The target was a domain of At5g54830, a cytochrome b561, DM13 and DOMON domain-containing protein from Arabidopsis thaliana. Its binding site consisted mostly of loops, bordered by helix and strand residues.

Target sequence: SSLIGHESEFKMLQHQLRGVFTVVDDCSFRVSRFDMLSGSEVHWWGAMSSDFDNMTNDGFVISDQKLNQTFKNSSFIVRLLGNVTWDKLGVVSVWDLPTASDFGHVLLS

Starting binder, an antibody Fv: VH: QVQLQQSGPRLVRPSQTLSLTCAISGDSVSRATAVWNWIRQSPSRGLEWLGYTYYRSKWYNDYAVSVKSRITVNPDTSRNQFTLQLNSVTPEDTALYYCARGTRHMAFDYWGQGTLVTVSS VL: QSALTQPASVSGSPGQSITISCTGTSSDVGNYNYVSWYQQHPDKAPKVLLYYVSNQPSGVSSRFSGSKSGNTASLTISGLQAEDQADYHCSSWTSSFTLVFGGGTKLTVL

Co-folded model of the target and the binder:
Amino acid sequence: SSLIGHESEFKMLQHQLRGVFTVVDDCSFRVSRFDMLSGSEVHWWGAMSSDFDNMTNDGFVISDQKLNQTFKNSSFIVRLLGNVTWDKLGVVSVWDLPTASDFGHVLLS
Amino acid sequence: QVQLQQSGPRLVRPSQTLSLTCAISGDSVSRATAVWNWIRQSPSRGLEWLGYTYYRSKWYNDYAVSVKSRITVNPDTSRNQFTLQLNSVTPEDTALYYCARGTRHMAFDYWGQGTLVTVSS
Amino acid sequence: QSALTQPASVSGSPGQSITISCTGTSSDVGNYNYVSWYQQHPDKAPKVLLYYVSNQPSGVSSRFSGSKSGNTASLTISGLQAEDQADYHCSSWTSSFTLVFGGGTKLTVL
Repeated sequence: SSLIGHESEFKMLQHQLRGVFTVVDDCSFRVSRFDMLSGSEVHWWGAMSSDFDNMTNDGFVISDQKLNQTFKNSSFIVRLLGNVTWDKLGVVSVWDLPTASDFGHVLLS
Repeated sequence: QVQLQQSGPRLVRPSQTLSLTCAISGDSVSRATAVWNWIRQSPSRGLEWLGYTYYRSKWYNDYAVSVKSRITVNPDTSRNQFTLQLNSVTPEDTALYYCARGTRHMAFDYWGQGTLVTVSS
Repeated sequence: QSALTQPASVSGSPGQSITISCTGTSSDVGNYNYVSWYQQHPDKAPKVLLYYVSNQPSGVSSRFSGSKSGNTASLTISGLQAEDQADYHCSSWTSSFTLVFGGGTKLTVL
């Protein structure tokens, strides 16, 4: 994908989310200096746009790696689910299900 | 207008199962931004959150640690309601039980009328 | 042990402003903004007054306002009225994935 090597910082919205997002290859990204206060049912979330209705109604889980704890200055690789490709994503978000809330996101355009 | 109507028995014997129902009008139990809660109130412990159920592509639950081994909260989409089941009750479970709709901000914006449940022999 | 600490009672005269505190820890009130306030009259269900620290739902008087500093959230009632005499409860989400309430505050209007 032409996105390989793309790097940006998460937009901090809630739960003190911080970190650097880097596209590593066609099926993974790296998160660096990642901070987050714990949420209830937190997932790596994908959507075509950051619009609230699009994120809520048409967003989807992009990795089975769950975010069930507090993170401080963490770095790790996140693998996309097998049916997820970069061309289907305009946004990667850290999303909490019961609050229907975007803790923070990166734009891929 | 959202309304929550509670029903269920008011007297339960120790060791039995307490079962309460909360019927919803003016909203859907599967609403994408709502969380459906049970809360109880007693003079000794005040208000105590017990647990919730919610729908986000599938059904999820979470429960207070103090009751997690004994509690189940179930949705019923066909009747547009949700239920509380609390197993193995003791007199310490005597309380006024409320159902409540939770918002995205974990606030309870609509409450049922309350059901006073007494656990005694 | 109550998860959130509120004063047991407060009192005020009509027209005064009063403040009710709700003190938790960094694991709830301090680090999270899921703080709500409820008014409860005798024999009635609680009614939400404020959510997300300071947000006011439709139909709630602007005399009710909220704030927080450190691990303490505050409810302020300005222009106190007789009908404000009630119990007041705070709540917060916690880092252990639960919701907790304060012990409640009885407000007397003299």

Numbering runs sequentially along each chain. All structures and binding outcomes here were computed rather than measured. At the start, the heavy chain mainly covered the target's Leu97, Pro98 and Thr99, while the light chain mainly faced its Gln14, His15 and the loop from Leu37 to Ser40.

The first mutant combined light-chain Tyr32Ile and Tyr34Leu in CDR-L1. Light-chain Tyr32 had rested on target His15 and Leu37 and hydrogen-bonded to Ser38. Light-chain Tyr34 had hydrogen-bonded to target Gln14 and His15 and touched Thr99. The takeaway was that predicted binding deteriorated sharply, so the start remained the working design. No reliable pose emerged, but neither new side chain could have supplied a tyrosine's ring or hydroxyl.

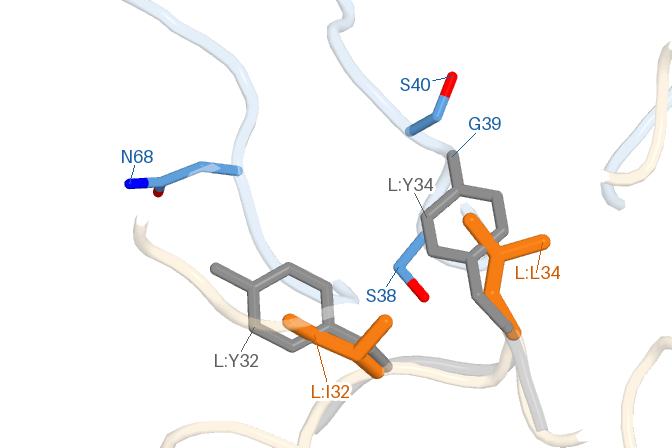
Light-chain Tyr32Ile and Tyr34Leu near target Ser38, Gly39 and Ser40, with the old binder overlaid on the new pose (old side chains gray, new orange, target blue). These views use one predicted model apiece and draw its polar contacts as dashes; the text follows the consensus of the predictions, so the two can differ.

The next mutant paired heavy-chain Tyr54Met in CDR-H2 with light-chain Trp93His in CDR-L3. The tyrosine had lain against target Leu97 and Pro98, while the tryptophan had covered target Gly39 and Ser40, hydrogen-bonding to the serine. In our computational screen, the pair was predicted to weaken binding greatly and was dropped. The pose was uncertain, though lost aromatic surface at either position was a plausible cause.

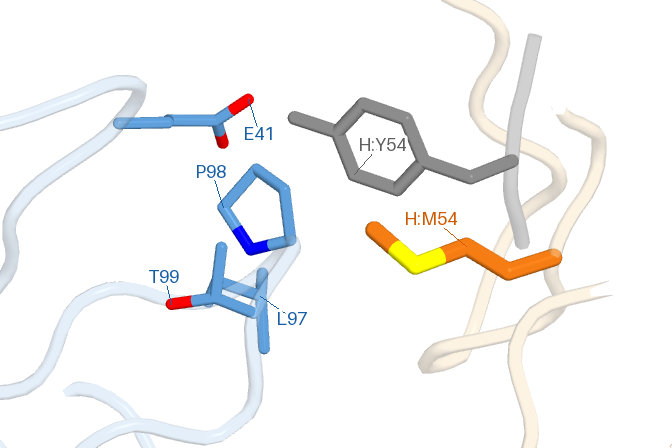
Heavy-chain Tyr54Met beside target Glu41, Leu97, Pro98 and Thr99.

Light-chain Tyr34Ser was then tried with light-chain Trp93His, replacing hydrogen-bond partners of target Gln14, His15 and Ser40. Carrying both, the binder was expected to bind far worse than the working design, and neither was kept. Smaller side chains may have left gaps, but no dependable pose confirmed this.

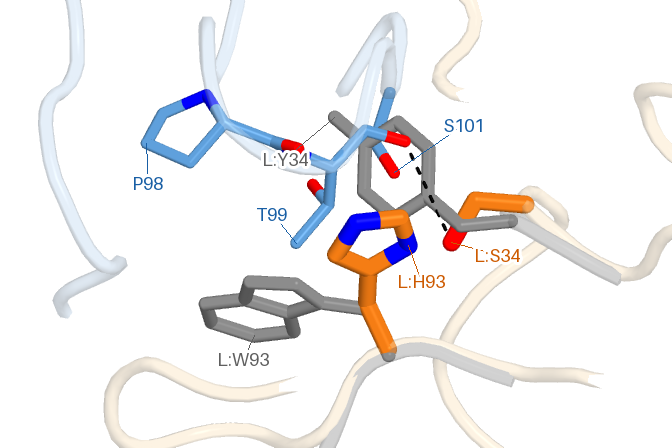
Light-chain Tyr34Ser and Trp93His near target Pro98, Thr99 and Ser101, with the old binder overlaid on the new pose.

Heavy-chain Ala32Asn in CDR-H1 came with light-chain Trp93Tyr. The alanine had made no steady contact, whereas the tryptophan had lain over target Gly39 and Ser40. Here predicted binding improved, and both edits entered the working design. The asparagine's amide hydrogen-bonded to Asn57 in a target helix, the tyrosine only grazed target Ser40 and Pro98, and heavy-chain Asp62 gained a hydrogen bond to target Ser40. These new bonds may have helped, although neither edit could be credited alone.

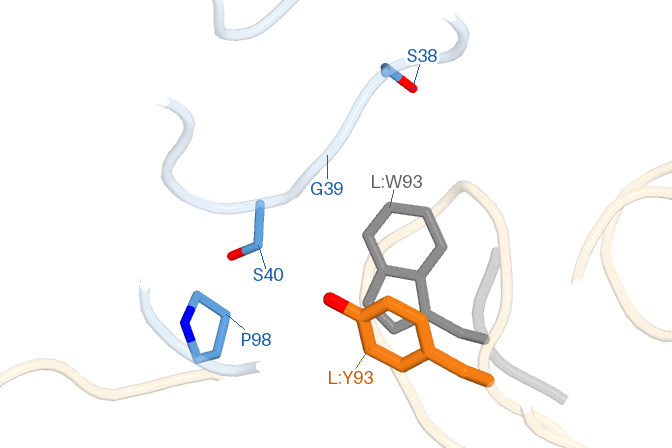
Light-chain Trp93Tyr beside target Ser38, Gly39, Ser40 and Pro98.

Heavy-chain Asn32Ala and Val35Ile together changed the partner of target Asn57 and a CDR-H1 valine that had touched target Pro98. The screen predicted much weaker binding, and the mutant was set aside. With no trustworthy pose, the missing amide could not be separated from possible crowding by the larger isoleucine.

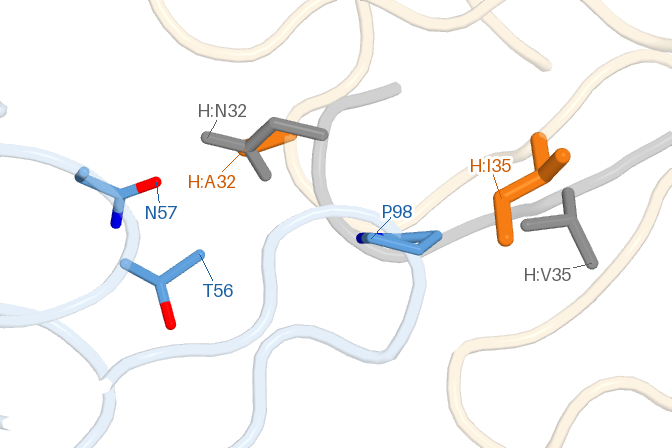
Heavy-chain Asn32Ala and Val35Ile near target Thr56, Asn57 and Pro98.

Heavy-chain Arg56Val replaced a CDR-H2 arginine that had leaned on target Leu97 and hydrogen-bonded to the backbone of Leu97 and Pro98. With this edit, the binder was modelled as binding far worse than the working design, so arginine stayed. The mutant could not be placed reliably. Valine presumably lacked both the reach and the donors to engage backbone carbonyls.

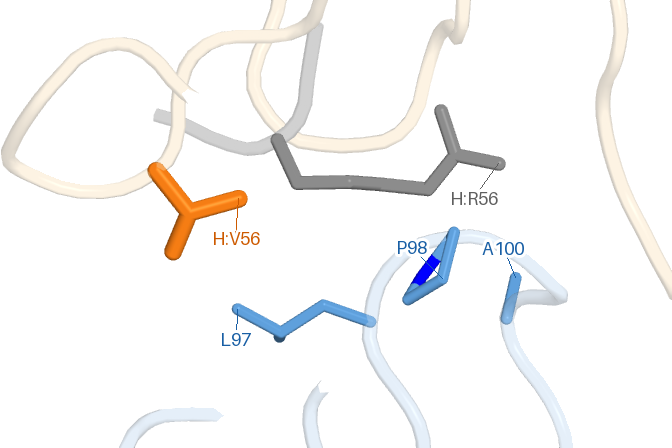
Heavy-chain Arg56Val beside target Leu97, Pro98 and Ala100.

Another mutant joined heavy-chain Asn32Ala to light-chain Tyr93Phe. The asparagine had bonded to target Asn57, and the tyrosine had brushed target Ser40 and Pro98. The upshot was a steep fall in predicted binding, and both edits were discarded. Each removed a hydrogen-bonding group, but the unsettled pose did not reveal which mattered.

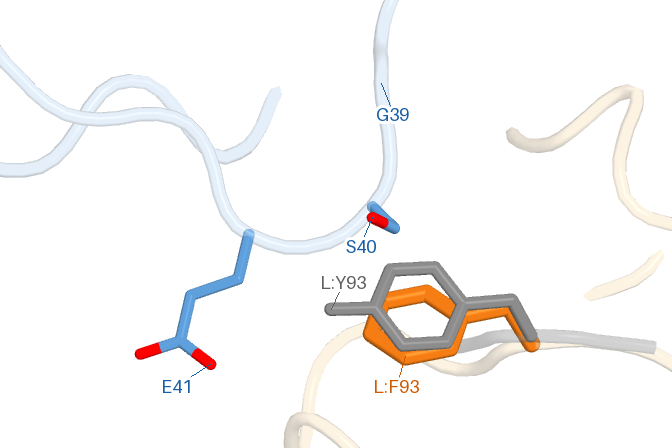
Light-chain Tyr93Phe near target Gly39, Ser40 and Glu41, with the old binder overlaid on the new pose.

Heavy-chain Tyr60Ile changed a CDR-H2 ring that had rested against target Glu41 and Leu97. In the screen, it was predicted to weaken binding severely and was not kept. No firm pose resulted; a short, branched side chain probably could not span both target residues.

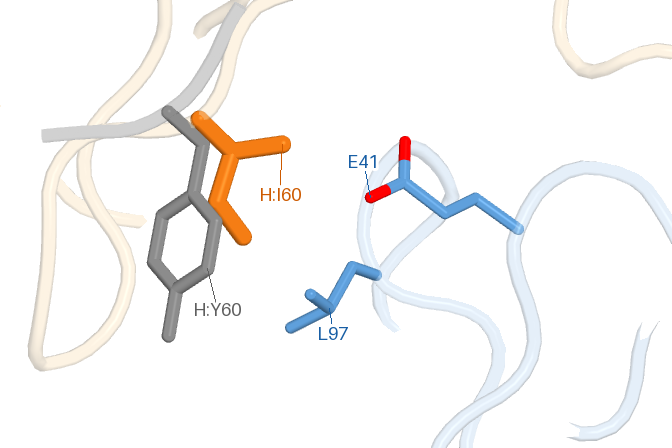
Heavy-chain Tyr60Ile near target Glu41 and Leu97, with the old binder overlaid on the new pose.

Heavy-chain Asn32Ala was also combined with light-chain Tyr34His, altering the hydrogen-bond partners of target Asn57, Gln14 and His15. This binder was expected to bind far worse than the working design, which stood unchanged. The pose was unresolved. Histidine may have fallen short of the tyrosine's partners, but the lost asparagine could equally have been responsible.

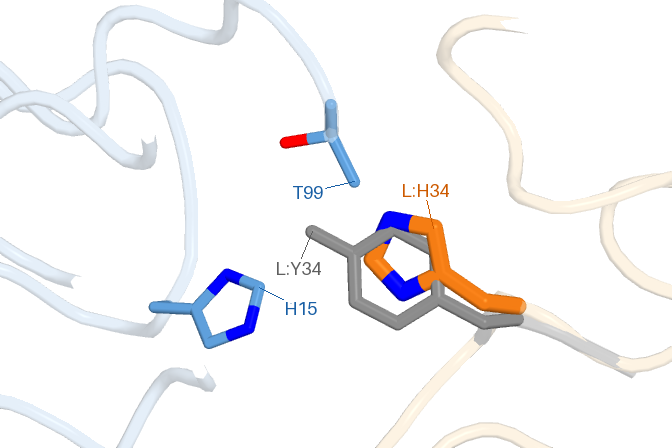
Light-chain Tyr34His near target His15 and Thr99, with the old binder overlaid on the new pose.

Heavy-chain Met106Trp replaced a CDR-H3 methionine that had touched target Thr99. The takeaway was a large improvement in predicted binding, and the edit joined the working design. Tryptophan lay against target Ser40, Pro98 and Thr99, suggesting that its broad indole filled space between two target loops.

Neighbouring contacts shifted too. Heavy-chain Arg56 settled against target Pro98, heavy-chain Arg104 hydrogen-bonded to the backbone of target Thr99, and light-chain Tyr93 bonded to target Ser40. Meanwhile, heavy-chain Asp62 lost its bond to that serine, and light-chain Tyr34 lost contact with target Thr99.

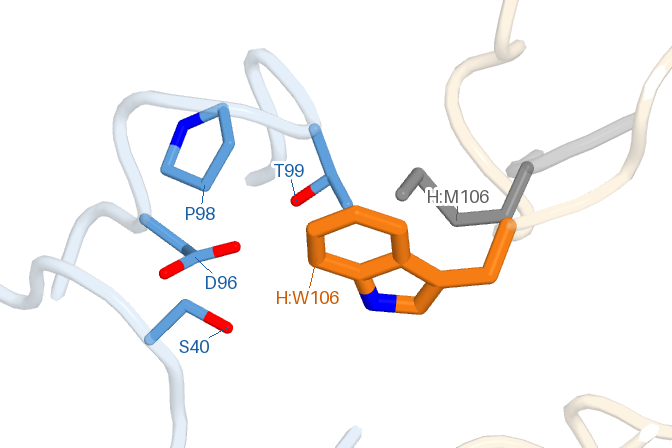
Heavy-chain Met106Trp beside target Ser40, Asp96, Pro98 and Thr99.

Light-chain Phe97His changed a CDR-L3 ring that had covered target Ser38, Gly39 and Ser40. Our screen predicted stronger binding, and the edit was carried forward. Histidine kept those contacts and added hydrogen bonds to target Ser38 and the backbone of Gly39. A ring bearing nitrogens apparently suited this polar loop better than a hydrocarbon ring did.

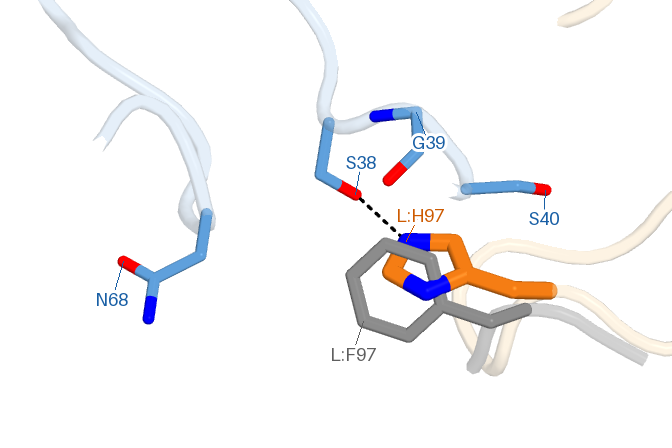
Light-chain Phe97His beside target Ser38, Gly39, Ser40 and Asn68.

Heavy-chain Asn32Ser and Arg56Tyr replaced the side chains bonded to target Asn57 and to the backbone of target Leu97 and Pro98. Carrying them, the binder was predicted to bind far worse than the working design, and they were dropped. Serine only skimmed the target. Tyrosine touched target Trp45, Leu97 and Ala100 and hydrogen-bonded to Trp95 and the backbone of Thr56, while light-chain His97 lost its packing against target Ser38. The new contacts seemingly did not repay the lost ones.

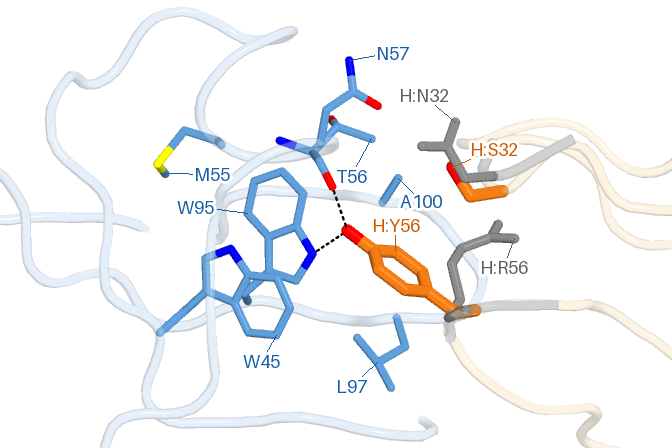
Heavy-chain Asn32Ser and Arg56Tyr among target Trp45, Thr56, Asn57, Trp95, Leu97 and Ala100.

Heavy-chain Tyr54Trp enlarged the ring that had lain on target Leu97 and Pro98. Predicted binding deteriorated greatly, so tyrosine was retained. No credible pose was available. Since methionine had also fared poorly here, albeit in a pair, the position may have needed tyrosine's particular shape more than hydrophobic bulk.

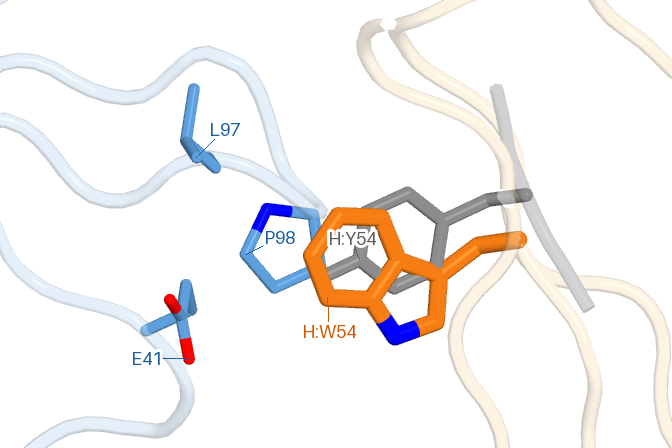
Heavy-chain Tyr54Trp beside target Glu41, Leu97 and Pro98.

Light-chain Tyr93Leu replaced a residue that by then hydrogen-bonded to both the side chain and backbone of target Ser40. The screen predicted far weaker binding, and the edit was left out. Although the pose was uncertain, leucine's lack of a hydroxyl and a ring offered a likely explanation.

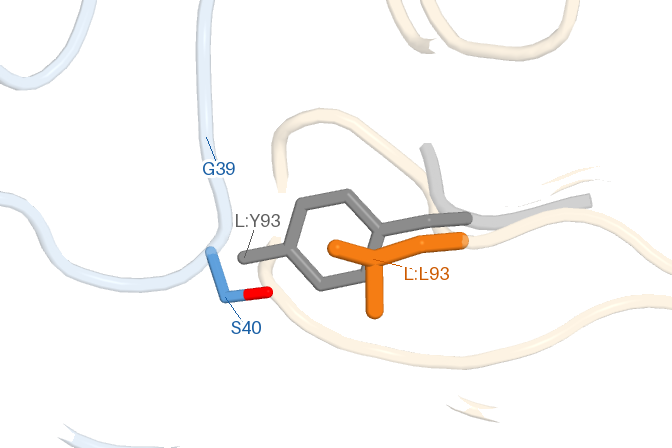
Light-chain Tyr93Leu near target Gly39 and Ser40, with the old binder overlaid on the new pose.

The best design of the series carried heavy-chain Ala32Asn and Met106Trp with light-chain Trp93Tyr and Phe97His. It was predicted to bind far better than the start, through a confidently modelled interface.

Final sequence: VH: QVQLQQSGPRLVRPSQTLSLTCAISGDSVSRNTAVWNWIRQSPSRGLEWLGYTYYRSKWYNDYAVSVKSRITVNPDTSRNQFTLQLNSVTPEDTALYYCARGTRHWAFDYWGQGTLVTVSS VL: QSALTQPASVSGSPGQSITISCTGTSSDVGNYNYVSWYQQHPDKAPKVLLYYVSNQPSGVSSRFSGSKSGNTASLTISGLQAEDQADYHCSSYTSSHTLVFGGGTKLTVL

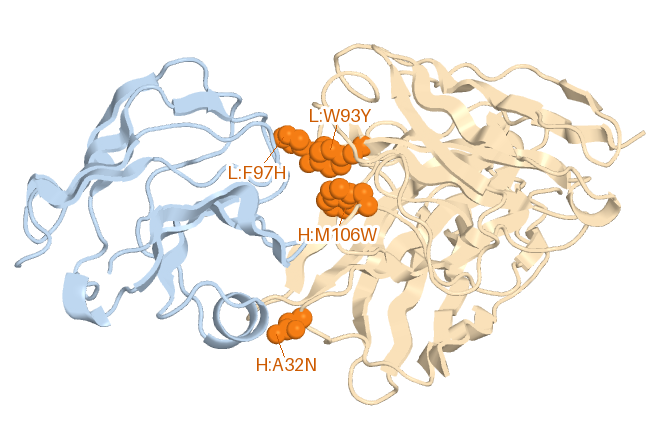
The whole final complex, with the target pale blue, the binder pale orange and side chains that differ from the start as orange spheres.

Around the target's Leu97, Pro98 and Thr99, the predictions favored aromatic packing from heavy-chain Tyr54, Tyr60 and Trp106, with backbone hydrogen bonds from heavy-chain Arg56. Heavy-chain Arg104 also bonded to the target backbone but was never varied. Along the target's Ser38, Gly39 and Ser40, they favored rings able to hydrogen-bond, namely light-chain Tyr93 and His97. On evidence from paired edits only, they also favored tyrosines at light-chain positions 32 and 34, a small valine at heavy-chain position 35, and an amide at heavy-chain position 32 facing target Asn57. They argued against trading contact tyrosines or heavy-chain Arg56 for aliphatic side chains, and against adding bulk indiscriminately: tryptophan suited heavy-chain position 106 but not heavy-chain position 54.